The starting design is a 93-residue minibinder modelled against the UPF0179 protein Maeo_1037 from Methanococcus aeolicus. Every structure and binding outcome here is a computer prediction, not a measurement.

Target: MDKRITLIGSKIAKTGNEFIYCGVLEECSECRFKKICHDGLIVGKRYRIVSVRSAKHPCIAYGDGVKVIEVEPSNNFTILIESKKALEGLTLSHSDIQCNNILCKYYNLCHSEGMPEKYKIMELHEKIKCPKGNSLIKATVSTIN

Starting design: MKLKELLKKYAEIALKLALKRPHPPIDEDEFDIEFQDDARKAHKGIEAYKFRKDKKKGLYYFIFEMKDGTAVIFTYDKKTKRWIDARIEKLEN

The predicted pose of the binder on its target:
Amino acid sequence: MDKRITLIGSKIAKTGNEFIYCGVLEECSECRFKKICHDGLIVGKRYRIVSVRSAKHPCIAYGDGVKVIEVEPSNNFTILIESKKALEGLTLSHSDIQCNNILCKYYNLCHSEGMPEKYKIMELHEKIKCPKGNSLIKATVSTIN
Amino acid sequence: MKLKELLKKYAEIALKLALKRPHPPIDEDEFDIEFQDDARKAHKGIEAYKFRKDKKKGLYYFIFEMKDGTAVIFTYDKKTKRWIDARIEKLEN
Repeated sequence: MDKRITLIGSKIAKTGNEFIYCGVLEECSECRFKKICHDGLIVGKRYRIVSVRSAKHPCIAYGDGVKVIEVEPSNNFTILIESKKALEGLTLSHSDIQCNNILCKYYNLCHSEGMPEKYKIMELHEKIKCPKGNSLIKATVSTIN
Repeated sequence: MKLKELLKKYAEIALKLALKRPHPPIDEDEFDIEFQDDARKAHKGIEAYKFRKDKKKGLYYFIFEMKDGTAVIFTYDKKTKRWIDARIEKLEN
């Protein structure tokens, strides 16, 4: 079974959102939702929200409460890659984009968390206007297992 | 209280939130949403709040983009568990 039930902060509980599961907090040890929230999730693995229940529940970690969500493993995600390397179907080794401009609106796509060592380009999207002049294109990529 | 001191207090609250998430969002723009309304309610001069990570250096950045066109940036070092920088930069249009 690939789908799981868990809970996440109410403000970010939206279908299509993704997260990396980081494990049980010490504060969760006495929580009545501990089993539902954590069972079946693998530390370090990416998940995508596929449905959200509207009811809020209290949580010590999320001040605005949590919502019950259904998730599935996520092997596809969006990143920026150099346009010269970008061909659909191509498998690439991950290489860092040399840029530490933390004020850039594209920072998160250039420094995507949980990047695999190798990935396959599934779909190319639009080129972006890089403030540093890099030639970058938005791409949907898939992990290789 | 002075603006810088106020923003630092909010950066400390945001740090506690950043350190205590079992399910942090991968899309950091969504992580920004978790705290952004609270930040804007705290001071009318705040345009946006942003949280950024540098995983290689082990740094967290807490960024307050101000309506006057500046960014106030607090840097926390996860390895030493210390705030190591507070600076103001001009936002580019």

The binder sits on two patches. Its residues 20 to 26 run alongside a target strand, making backbone hydrogen bonds to target Glu18 and Cys22. Its sheet covers target Ile102 and Leu103, with Tyr107 nearby. Each variant is built on the best design so far, the parent sequence, and compared with it.

## Variant 1

Ile26Val, Asp37Glu and Lys53Ile come together. Binder Ile26 pairs with the backbone of target Glu18 and rests against Phe19, Ile20 and Arg46. Binder Asp37 has no steady partner, while Lys53 makes a backbone hydrogen bond to target Tyr107 and a salt bridge to Glu113.

In this model, the substitutions appear to leave binding about the same, and the parent sequence stays. The pose shifts, however, and Val26 loses the strand contacts. Glu37 pairs with target Lys11, and Ile53 keeps its backbone bond. Gains may be offsetting losses.

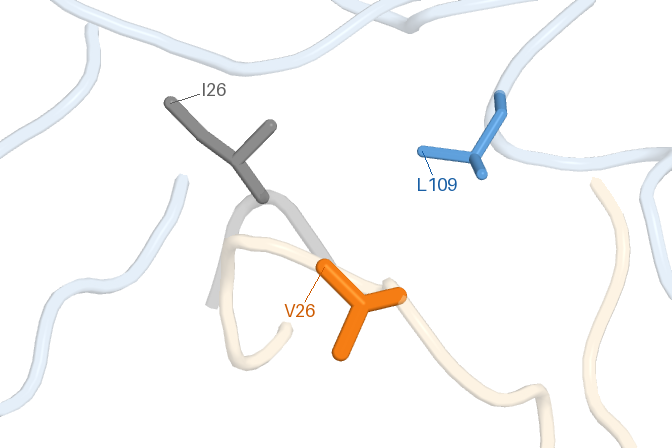
Ile26Val near target Leu109, with the old binder overlaid on the new pose, the old side chain gray, the new one orange and target residues blue. The close-ups each come from a single predicted structure, whose polar contacts are dashed; the description keeps to bonds found in a majority of the models.

## Variant 2

Next come His23Ile, Glu34Thr and Asp54Phe. Binder His23 lies among target Ile8, Phe19 and Tyr21 and hydrogen-bonds to Thr6. Binder Glu34 touches target Ile12, and Asp54 grazes target Asn100 and Tyr107.

Swap these in and the design ends up a far weaker predicted binder, so they are dropped. The model cannot place it reliably, leaving no contacts to read. Losing the well-connected histidine is the likeliest cause, though it is not tested alone.

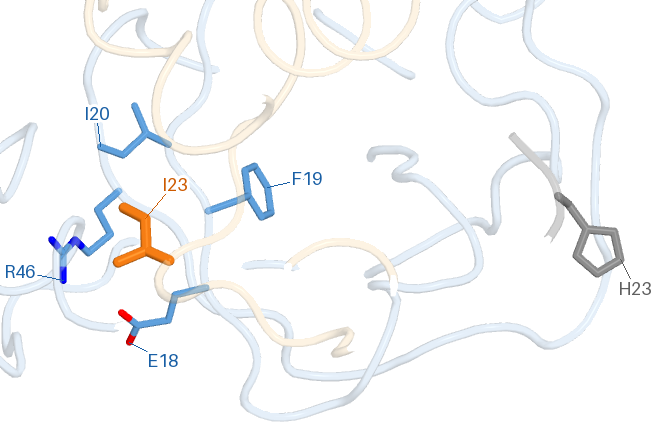
His23Ile, with target Glu18, Phe19, Ile20 and Arg46.

## Variant 3

Pro24Arg replaces a strand proline that leans on target Cys22.

When introduced into this binder, it improves predicted binding and is carried forward. Arg24 still touches target Cys22, and adds a backbone hydrogen bond with Ile20 and a salt bridge with Glu113. Proline has neither an amide hydrogen for strand pairing nor a charge, so either addition could explain the gain.

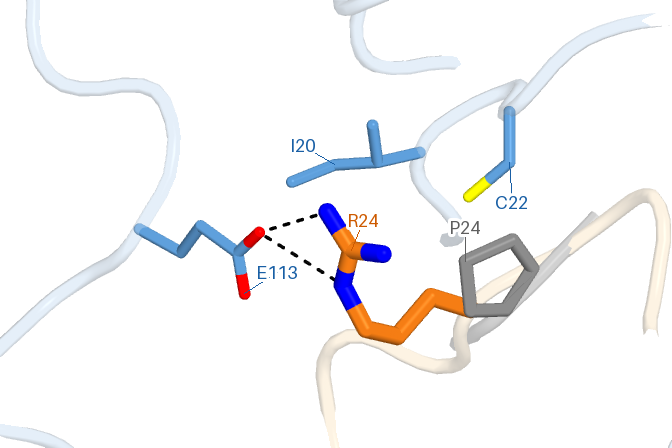
Pro24Arg, with target Ile20, Cys22 and Glu113.

## Variant 4

Ile26Met changes the side chain lying against target Glu18, Phe19, Ile20 and Arg46.

If it is applied, binding is expected to stay roughly flat, so isoleucine remains. Methionine keeps the same neighbours and backbone bond, suggesting that the site accepts another hydrophobic residue of similar volume.

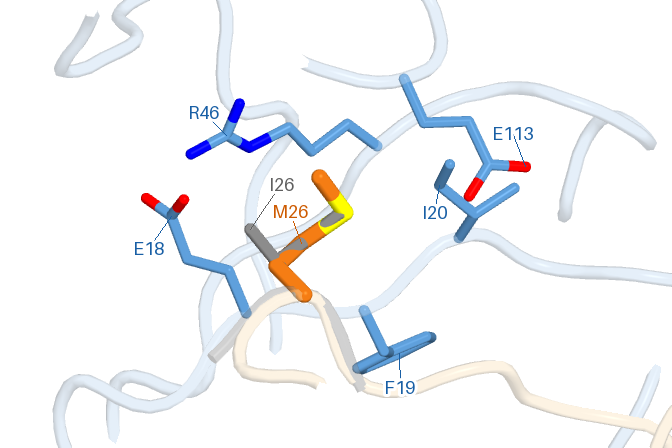
Ile26Met, with target Glu18, Phe19, Ile20 and Arg46.

## Variant 5

Arg24Pro is combined with Glu30Thr and Lys90Met. Binder Arg24 engages target Ile20, Cys22 and Glu113, whereas Glu30 and Lys90 only brush target Asn17 and Leu103, respectively.

The modelled binder appears no better or worse, and the parent sequence is retained. Pro24 keeps only the contact with target Cys22, Thr30 settles against target Ile12, and Met90 stays peripheral. The threonine may compensate for the lost arginine, but the effects cannot be separated.

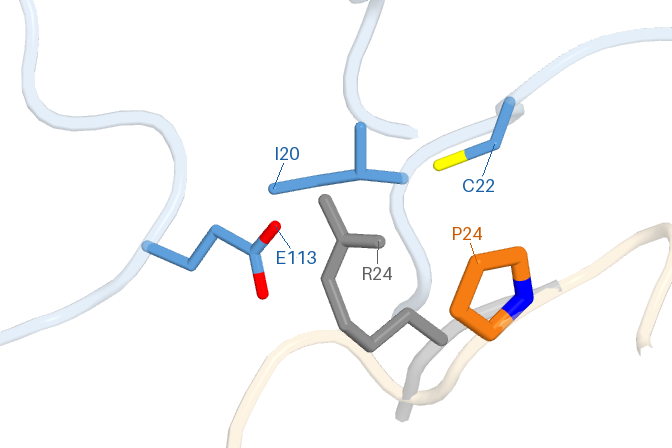
Arg24Pro, with target Ile20, Cys22 and Glu113.

## Variant 6

Pro25Tyr and Arg87Phe alter two strand positions. The proline rests on target Ile12, and the arginine just reaches target Ile102.

With these swapped in, the design ends up a weaker binder in the prediction and is set aside. Tyr25 keeps target Ile12 and hydrogen-bonds to Asn17, while Phe87 finds no steady partner. Binder Arg24 loses packing against target Cys22 and Glu113, so the bulky tyrosine may disturb its neighbour, although Phe87 could also be responsible.

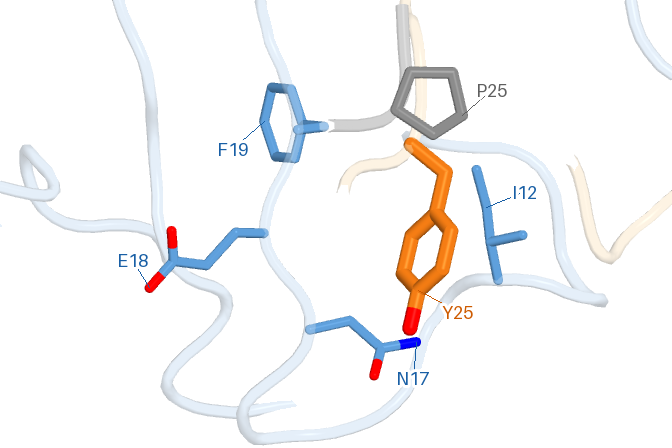
Pro25Tyr, with target Ile12, Asn17, Glu18 and Phe19.

## Variant 7

Phe51Lys and Glu65Asp lie in the binder's sheet. Phe51 skims target Asn108, and Glu65 makes no lasting contact.

Introducing them has little effect on predicted binding, and neither is kept. Neither new side chain engages the target, which probably explains the indifference.

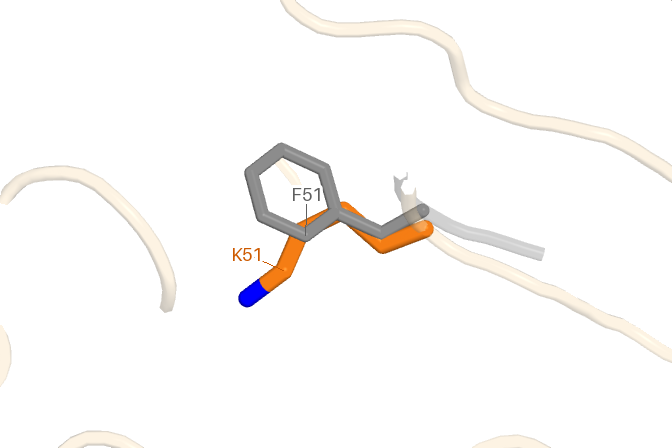
Phe51Lys, with no target residue close enough to draw.

## Variant 8

Ile33Val is paired with Lys53Ile. Binder Ile33, in a helix, has no steady target contact, while Lys53 bonds to target Tyr107 through its backbone and to Glu113 through its charge.

If both are applied, predicted binding goes up, giving a new parent sequence. Val33 remains off the interface, and Ile53 keeps the backbone bond without the salt bridge. Elsewhere, binder Arg21 gains a hydrogen bond to the backbone of target Ala61. The lysine's charge seems dispensable, but the local contacts do not explain the gain, and neither substitution can take sole credit.

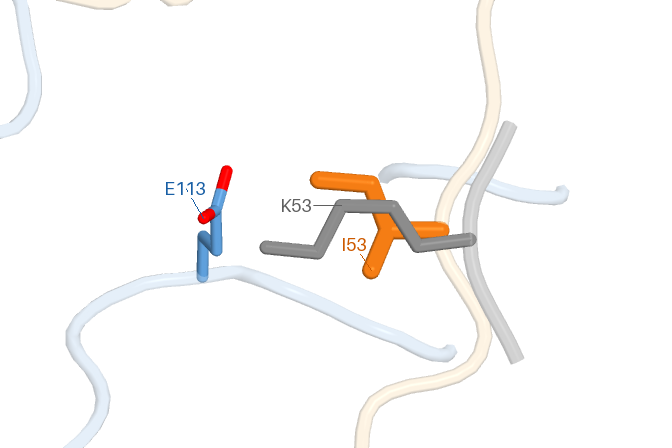
Lys53Ile, with target Glu113.

## Variant 9

His23Met and Ile73Gln involve both patches. Binder His23 now hydrogen-bonds to target Tyr62 and the Leu7 backbone, beside Ile8 and Phe19. Binder Ile73 covers target Ile102 and Leu103.

In this model, the pair appears to leave the binder worse at binding, and is discarded. Met23 still fits against target Ile8 and Phe19 but lacks histidine's side-chain hydrogen bonds. Polar Gln73 loses target Leu103. Either loss could account for the decline.

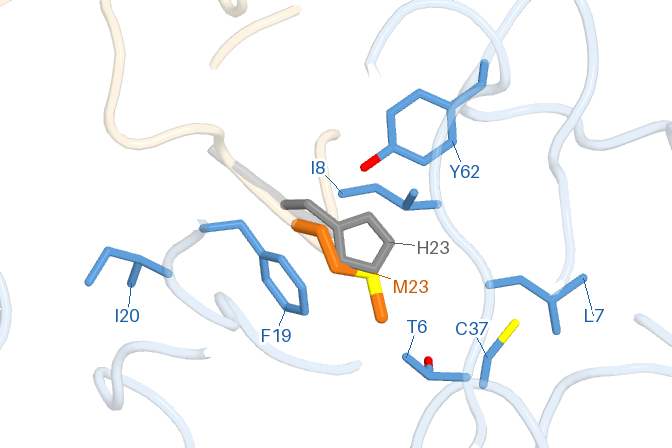
His23Met, with target residues including Leu7, Ile8, Phe19 and Tyr62.

## Variant 10

Ile53His replaces a residue whose only steady contact is its backbone bond to target Tyr107.

Swap in histidine and the result is a weaker predicted binder, so isoleucine stays. His53 hydrogen-bonds to target Glu113, but the Tyr107 bond disappears, as does binder Arg24's salt bridge to Glu113. The new interaction seems to displace more useful ones.

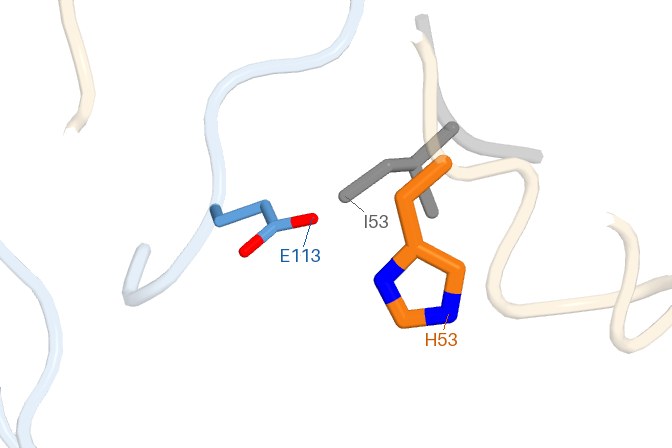
Ile53His, with target Glu113.

## Variant 11

Lys20Arg changes a loop residue that forms a salt bridge with target Glu27.

When introduced, it has essentially no effect on computed binding and is not retained. Arginine makes the same bridge, so the two positive side chains look interchangeable.

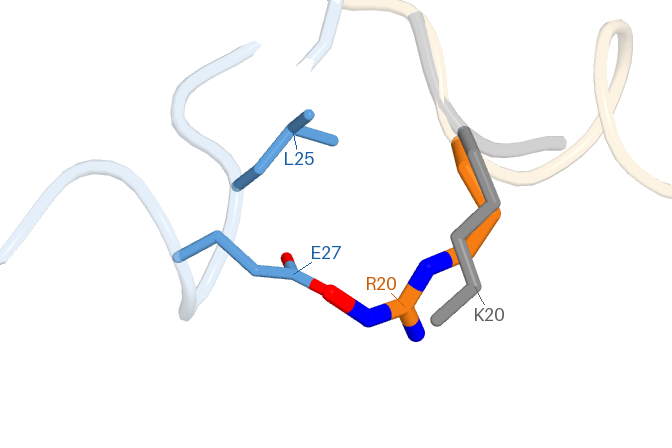
Lys20Arg, with target Leu25 and Glu27.

## Variant 12

Phe31Glu puts a charge at a helix position with no steady target contact.

If it is applied, binding is predicted to rise, and it joins the parent sequence. Glu31 does not engage the target either, and the small packing changes elsewhere offer no clear explanation. Glutamate may simply suit this part of the binder's helix better.

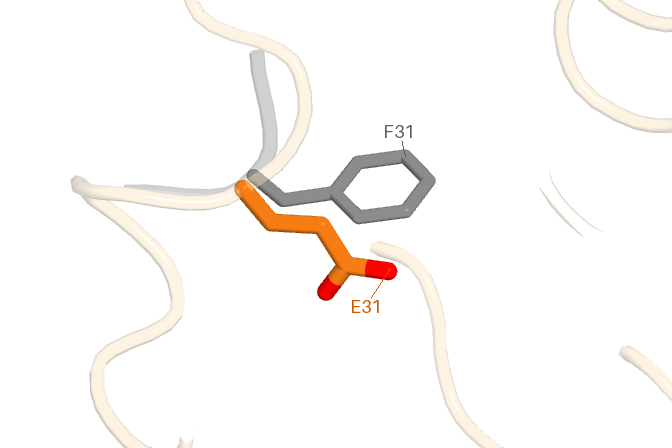
Phe31Glu, with no target residue near enough to show.

## Variant 13

Lys20Arg is tried on the updated parent sequence, where the lysine still pairs with target Glu27.

In the model, binding appears about as good as before, and lysine stays. Arg20 keeps the bridge and adds packing against that glutamate, which apparently counts for little overall.

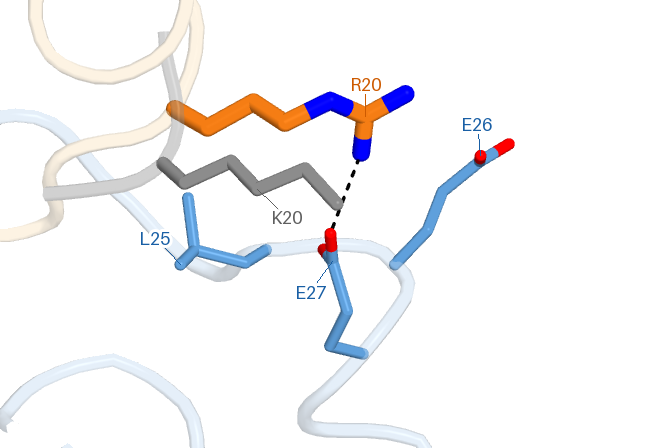
Lys20Arg, with target Leu25, Glu26 and Glu27.

## Variant 14

Lys20His, Asp29Thr and His43Glu all fall in binder loops. Lys20 pairs with target Glu27, and the other two have no steady partners.

Swap these in and the design ends up a stronger predicted binder, so all are kept. His20 gives up the salt bridge, Thr29 lies against target Ile12, and Glu43 stays off the interface. Binder Asp27 and Glu30 gain hydrogen bonds to the backbones of target Glu18 and Lys11, respectively. Better seating around Thr29 is a plausible cause, though no substitution is isolated.

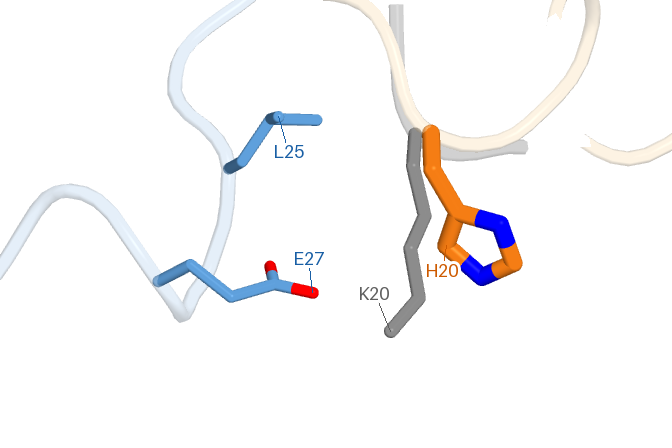
Lys20His, with target Leu25 and Glu27.

## The resulting design

Variant 14 is the best overall, with a confidently modelled interface and far better predicted binding than the start. It carries Lys20His, Pro24Arg, Asp29Thr, Phe31Glu, Ile33Val, His43Glu and Lys53Ile.

Final sequence: MKLKELLKKYAEIALKLALHRPHRPIDETEEDVEFQDDARKAEKGIEAYKFRIDKKKGLYYFIFEMKDGTAVIFTYDKKTKRWIDARIEKLEN

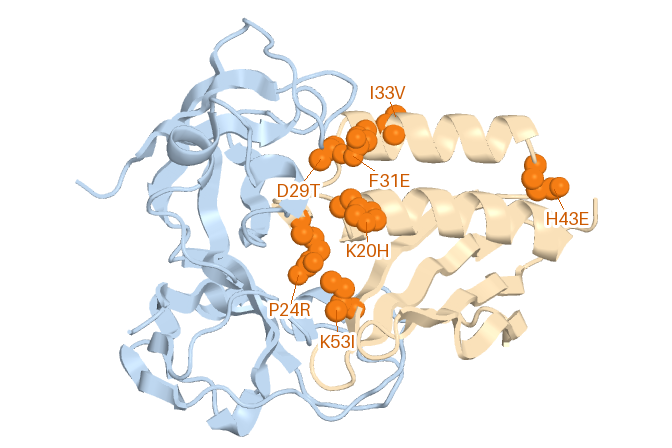
The final complex, with the target pale blue, the binder pale orange and side chains that differ from the start as orange spheres.

## What this target wants

The predictions favor a binder segment whose backbone pairs with target Glu18, Ile20 and Cys22. Along it, they favor histidine at 23 for combined packing and hydrogen bonding, arginine at 24 to reach target Glu113, compact proline at 25, and isoleucine or methionine at 26. In the following loop, threonine at 29 can cover target Ile12.

At the second patch, the favored designs keep binder Tyr61, Ile63, Ala71 and Ile73 as a hydrophobic face over target Ile102 and Leu103, and binder Ile53 holds its backbone bond to target Tyr107. A positive charge appears unnecessary at binder position 20 or 53, and glutamate is preferred to phenylalanine at 31 despite making no contact.

The predictions argue against histidine at 53. Less certainly, because those substitutions come in combinations, they also argue against replacing binder His23, putting a bulky ring at 25 or making 73 polar.